The target was an ASCH domain-containing protein from Streptomyces: MTMTSIEPVFEIDGQRYEAGDRVRFPRAATRKDRARIYEITEAGPDGITAEVDGCRYQLSRGDIAAIGIVHADQK

The starting binder was an antibody Fv, numbered sequentially along each chain: VH: QVQLVQSGAEVKKPGASVKVSCKAFGYTFTDYYIHWVRQAPGQGLEWVGWIYPGNGDTNYAQKFQGRVTMTRDTSISTAYMELSRLRSDDTAVYYCARGRKWLGSLDIWGQGTMVTVSS VL: DIQMTQSPSSVSASVGDRVTIACRASESVLKLINWYQQRPGKAPQLLIYAASILHSGVPSRFSGSGSGTDFTLTINSLQPEDFATYYCQQYHDDTWTFGGGTKLEIK

All structures and binding outcomes were computed predictions, and none was tested experimentally.

Round 1 made the heavy-chain substitution W102L in CDR-H3. The tryptophan had rested against target F25, A28, D33, Y38, Y57, L59 and I67, with a backbone hydrogen bond to A29. The substitution improved predicted binding, and the variant became the working design. Leucine kept that bond and all the packing except with A28 and Y57. Heavy-chain Y33 gained a hydrogen bond to target D33, while heavy-chain L103 and light-chain L30 reached target D63 and R27, respectively. Light-chain L32 and Y91 lost contact with target R34. The smaller side chain probably let the loop settle differently into this largely hydrophobic pocket.

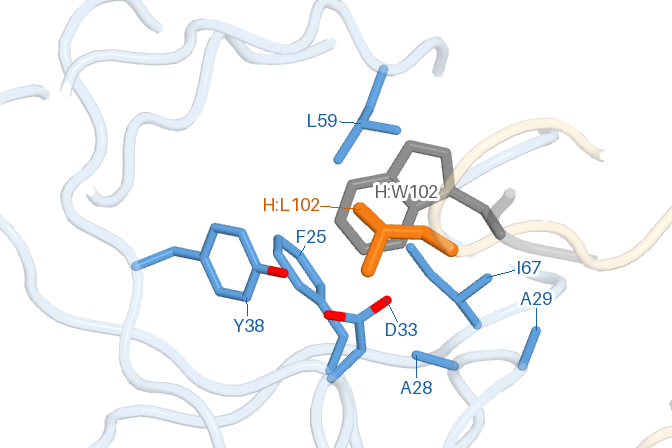
Heavy-chain W102L, with the old side chain in gray, the new in orange, and target residues including F25, Y38, L59 and I67 in blue. Throughout, dashed lines are the polar contacts of just the one model drawn; the text goes by what most predictions agree on, which may be fewer bonds.

Round 2 tested light-chain L30D in CDR-L1, where leucine lay against target R27. Its effect on predicted binding was negligible, and it was not kept. Aspartate only grazed R27 despite their opposite charges. New packing on target Y57 and A66 may have offset the loss of heavy-chain polar bonds to target K32 and D33.

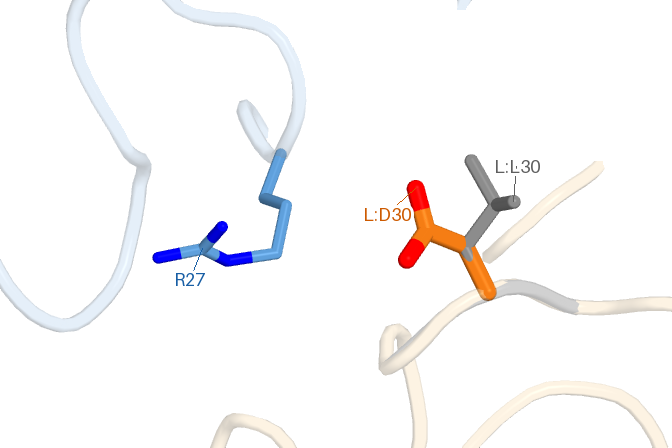
Light-chain L30D beside target R27, with the old binder overlaid on the new pose.

Round 3 combined light-chain K31A/D94L. K31 had no stable contact, whereas D94 in CDR-L3 formed salt bridges with target R31 and R34 and a hydrogen bond to the R31 backbone. In silico, affinity declined relative to the working design. L94 touched target T30 and R31 without those polar bonds, and light-chain L32 lost target R27. Removing the carboxylate was the likelier cause, although this round did not separate the substitutions.

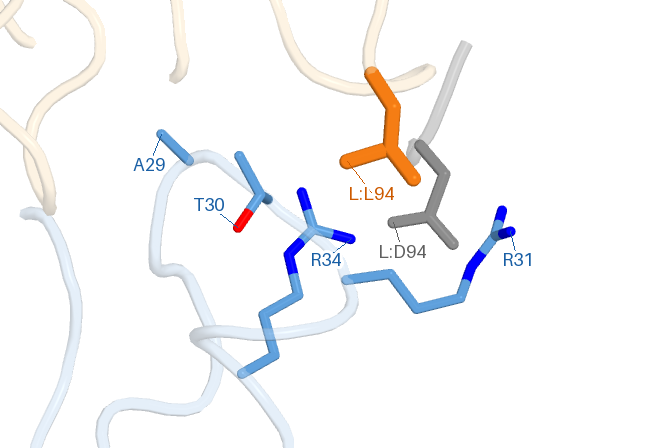
Light-chain D94L with target A29, T30, R31 and R34.

Round 4 examined heavy-chain L102V, at the leucine seated among target F25, D33, Y38, L59 and I67. This substitution sharply worsened predicted binding. No reliable bound structure emerged. Valine is shorter and branches next to the backbone, so it may have left the pocket underfilled.

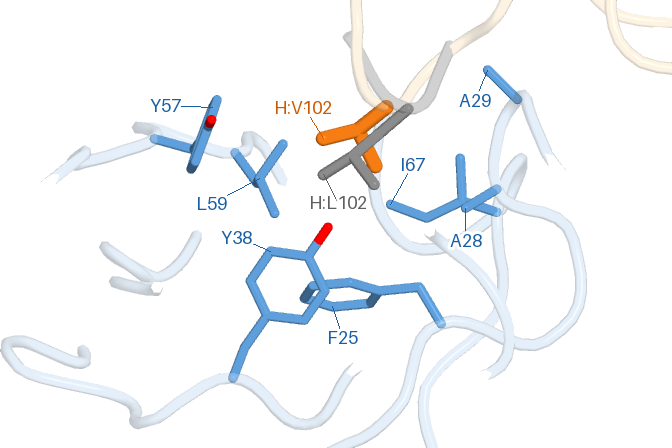
Heavy-chain L102V among target residues including F25, Y38, L59 and I67.

Round 5 introduced heavy-chain D57Q/K101L. D57 in CDR-H2 had a salt bridge to target K32. K101 in CDR-H3 had one to target D33, lay against target Y57 and sat near the like-charged R36. The pair's effect was to reduce predicted binding. Q57 scarcely reached K32, L101 retained only Y57, and light-chain contacts with target R27 and R31 thinned. Losing both salt bridges apparently outweighed any relief of repulsion from R36.

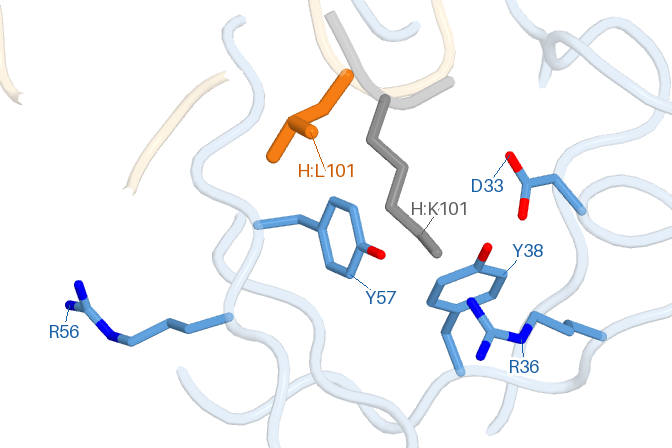
Heavy-chain K101L with target D33, R36, Y38, R56 and Y57.

Round 6 paired heavy-chain K101S with light-chain D94S, replacing the lysine bridged to target D33 and the aspartate bridged to target R31 and R34. Computed affinity fell far below that of the working design. The complex could not be modelled with confidence. Short, neutral serines presumably could not replace the charge pairing, but each substitution's share was unresolved.

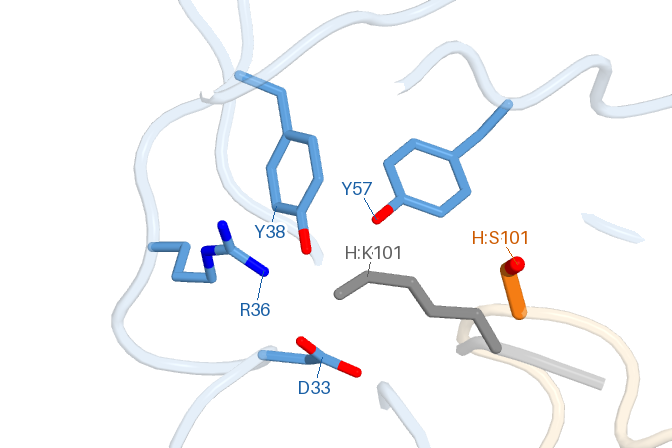
Heavy-chain K101S with target D33, R36, Y38 and Y57.

Round 7 considered light-chain D93H in CDR-L3, where aspartate only brushed target A29. The substitution worsened predicted binding. Histidine made no lasting contact, and the contacts did not explain the decline, though losing a negative charge near the target's arginines may have contributed.

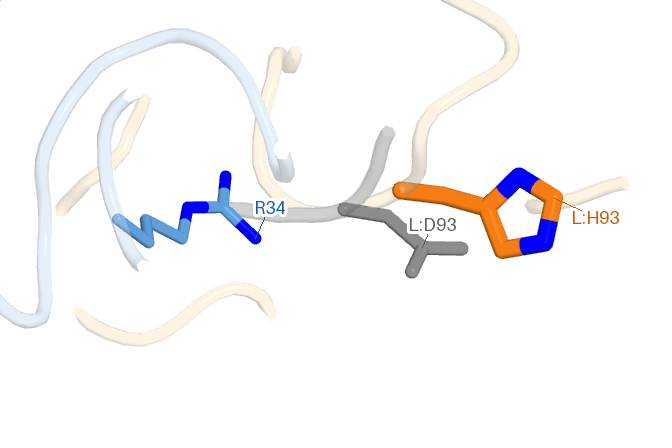
Light-chain D93H with target R34.

Round 8 tested light-chain D94L alone, again replacing the partner of target R31 and R34. Its effect was a large reduction in predicted binding. The binder had no dependable placement, consistent with a need for an acid beside these arginines. Why the same substitution cost less alongside light-chain K31A was unclear.

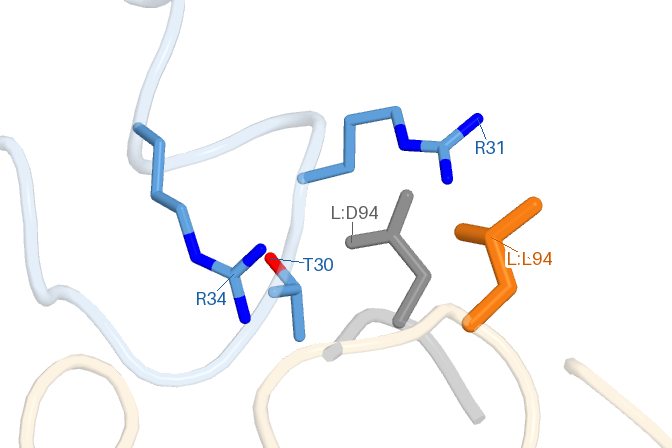
Light-chain D94L with target T30, R31 and R34.

Round 9 combined light-chain L32Y/D94L. L32 in CDR-L1 had leaned on target R27, while D94 held target R31 and R34. In silico, affinity dropped steeply, and no trustworthy complex was obtained. Because D94L alone had done likewise, the tyrosine could not be judged.

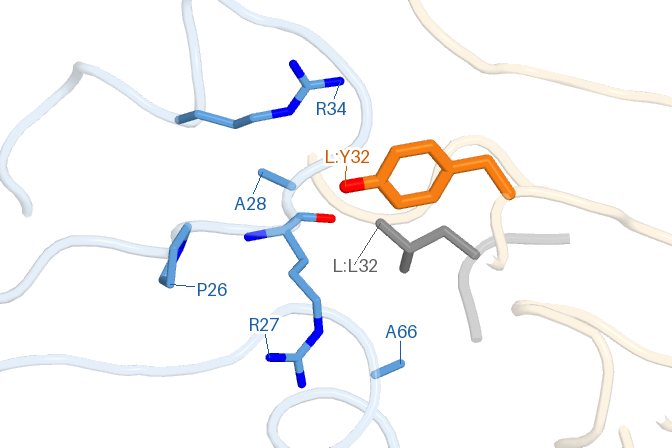
Light-chain L32Y with target P26, R27, A28, R34 and A66.

Round 10 examined heavy-chain D57S/L103I. D57 had paired with target K32, and L103 in CDR-H3 had touched target D63. These substitutions left predicted binding about the same and were not kept. S57 lost the salt bridge, while I103 preserved the D63 contact. Light-chain A50 and I53 met target A66 as light-chain L30 left target R27. The bridge therefore seemed dispensable, or was compensated by the new packing.

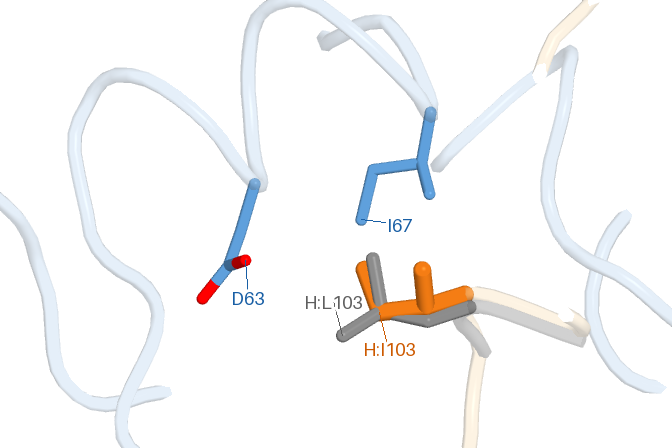
Heavy-chain L103I with target D63 and I67.

Round 11 joined heavy-chain L102F, in the hydrophobic pocket, with light-chain D94E, at the contact with target R31 and R34. Their effect was to lower predicted binding. Phenylalanine stayed in the pocket, gaining target Y57 and losing D33. Glutamate kept the R31 salt bridge but lost the R34 bridge and the backbone hydrogen bond. Both preserved chemical character while adding size, and either could have impaired the fit.

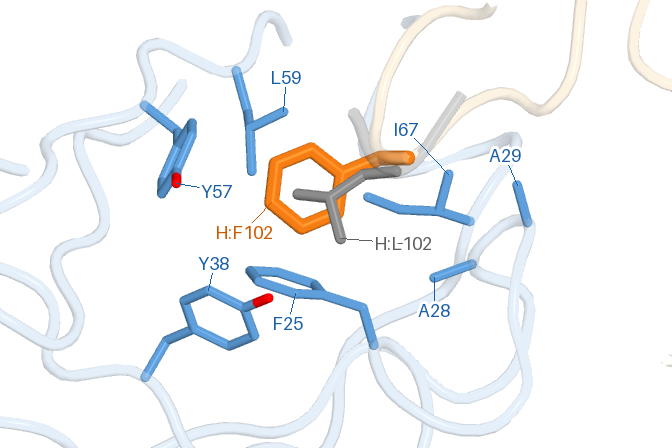
Heavy-chain L102F among target residues including F25, Y38, Y57 and L59.

Round 12 paired heavy-chain L102R with light-chain Y91F. The leucine had occupied the pocket, and Y91 in CDR-L3 had rested on target A29. Computed affinity declined severely, with no reliable binding geometry. Placing a charge among hydrophobic residues was a more plausible cause than removing a hydroxyl, although neither was tested alone.

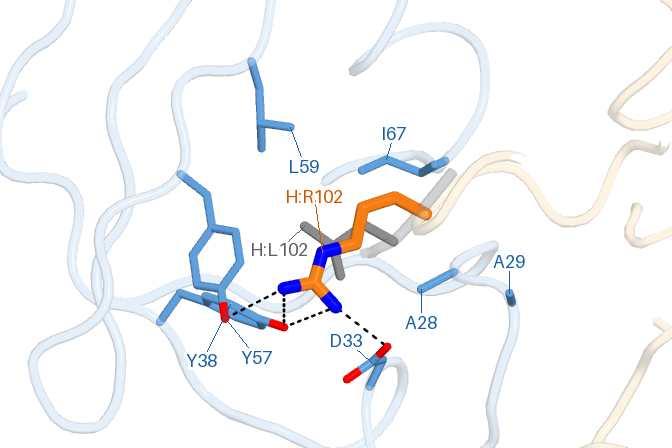
Heavy-chain L102R among target residues including D33, Y38, L59 and I67.

Round 13 considered light-chain D94W, at the aspartate bridging target R31 and R34. The substitution greatly worsened predicted binding and left the bound arrangement uncertain. As with leucine, the likely reason was lost charge pairing, perhaps compounded by bulk.

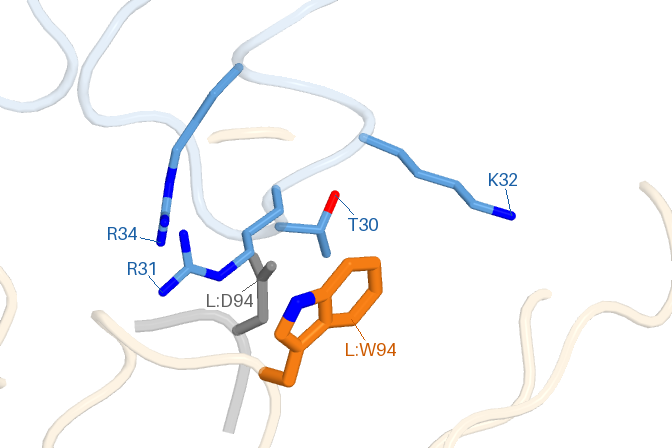
Light-chain D94W with target T30, R31, K32 and R34.

Round 14 introduced heavy-chain D31Y/G54H in CDR-H1 and CDR-H2, where neither original residue contacted the target consistently. The effect was to improve predicted binding, and both entered the working design. Y31 lay against target C55 and H54 against target D53, while heavy-chain K101 added contact with target Y38. The larger side chains probably extended the interface onto this strand and loop, though their contributions were not separated.

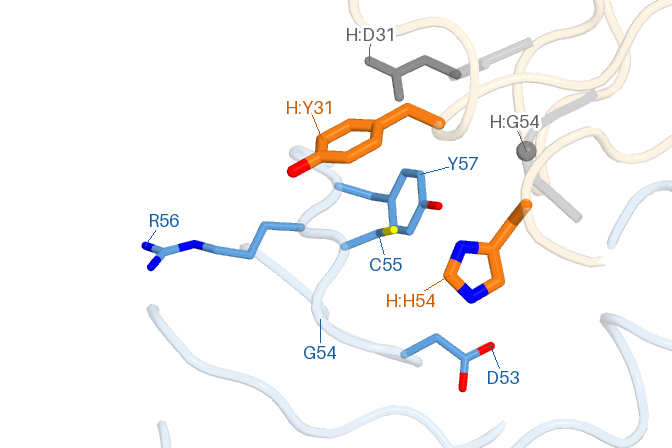
Heavy-chain D31Y/G54H with target D53, G54, C55, R56 and Y57.

Round 15 tested heavy-chain N55D, at a CDR-H2 asparagine with no persistent target contact. In silico, affinity improved over the working design, and the substitution was carried forward. D55 formed a salt bridge with target K32, and heavy-chain Y52 and D57 packed against the same lysine. Aspartate probably helped by adding a complementary charge with almost no change in shape.

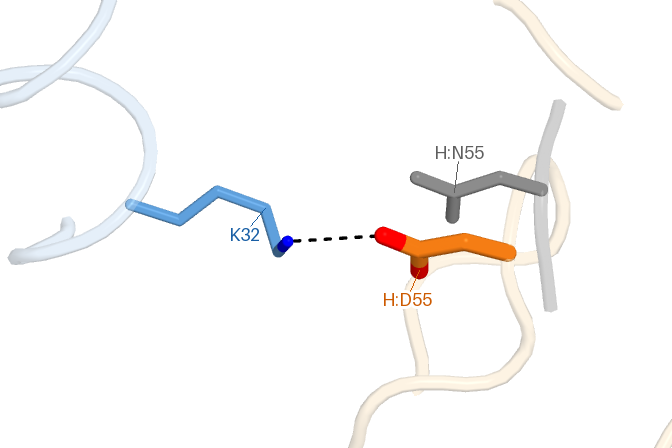
Heavy-chain N55D with target K32.

Round 16 examined light-chain D93S, at an aspartate that by then formed a salt bridge with target R34. The substitution left predicted binding essentially unchanged and was not kept. Serine made no stable contact, and light-chain W96 lost target A29. This bridge apparently contributed little, suggesting that charge loss alone did not explain the earlier D93H result.

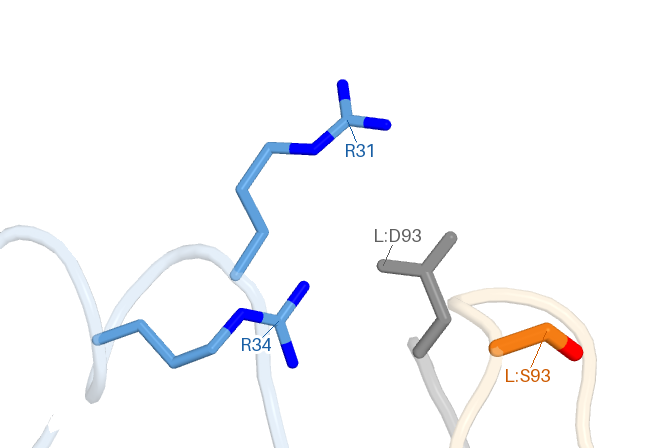
Light-chain D93S with target R31 and R34.

The best design carried heavy-chain D31Y/G54H/N55D/W102L with an unchanged light chain. Its interface was modelled with confidence, and its predicted binding was far better than that of the starting binder.

Its sequence was: VH: QVQLVQSGAEVKKPGASVKVSCKAFGYTFTYYYIHWVRQAPGQGLEWVGWIYPHDGDTNYAQKFQGRVTMTRDTSISTAYMELSRLRSDDTAVYYCARGRKLLGSLDIWGQGTMVTVSS VL: DIQMTQSPSSVSASVGDRVTIACRASESVLKLINWYQQRPGKAPQLLIYAASILHSGVPSRFSGSGSGTDFTLTINSLQPEDFATYYCQQYHDDTWTFGGGTKLEIK

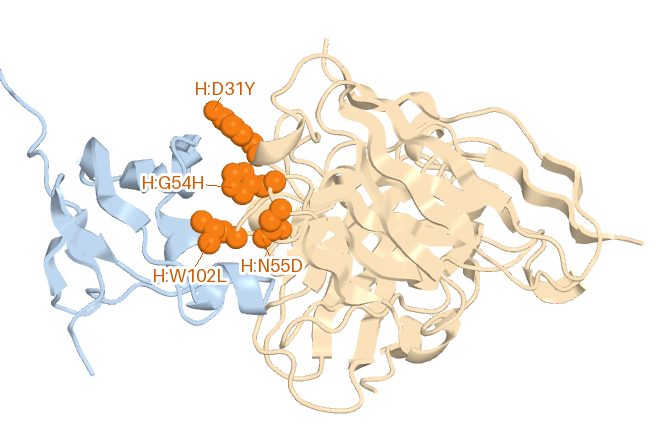
The final complex, with the target in pale blue, the binder in pale orange and the substituted side chains as orange spheres.

Overall, the predictions favored a hydrophobic anchor flanked by matched charges. Heavy-chain position 102 supplied the anchor, packing among target F25, Y38, L59 and I67 while its backbone bonded to A29. Leucine suited it better than tryptophan and far better than valine, and paired variants carrying phenylalanine or arginine also lost ground. Light-chain position 94 favored aspartate beside target R31 and R34. Every variant that replaced it fared worse, including one with glutamate.

Heavy-chain K101 and Y33 both engaged target D33, and the lysine seemed worth retaining, although it was only replaced alongside other substitutions. At the edges, the predictions favored aspartate at heavy-chain 55 facing target K32, and the combination of tyrosine at heavy-chain 31 and histidine at 54 against target C55 and D53. Light-chain L30D, light-chain D93S and heavy-chain D57S/L103I were tolerated without benefit, so not every modelled salt bridge mattered equally. The predictions argued against histidine at light-chain 93 and, most clearly, against shortening the anchor to valine or placing a hydrophobic residue at light-chain 94.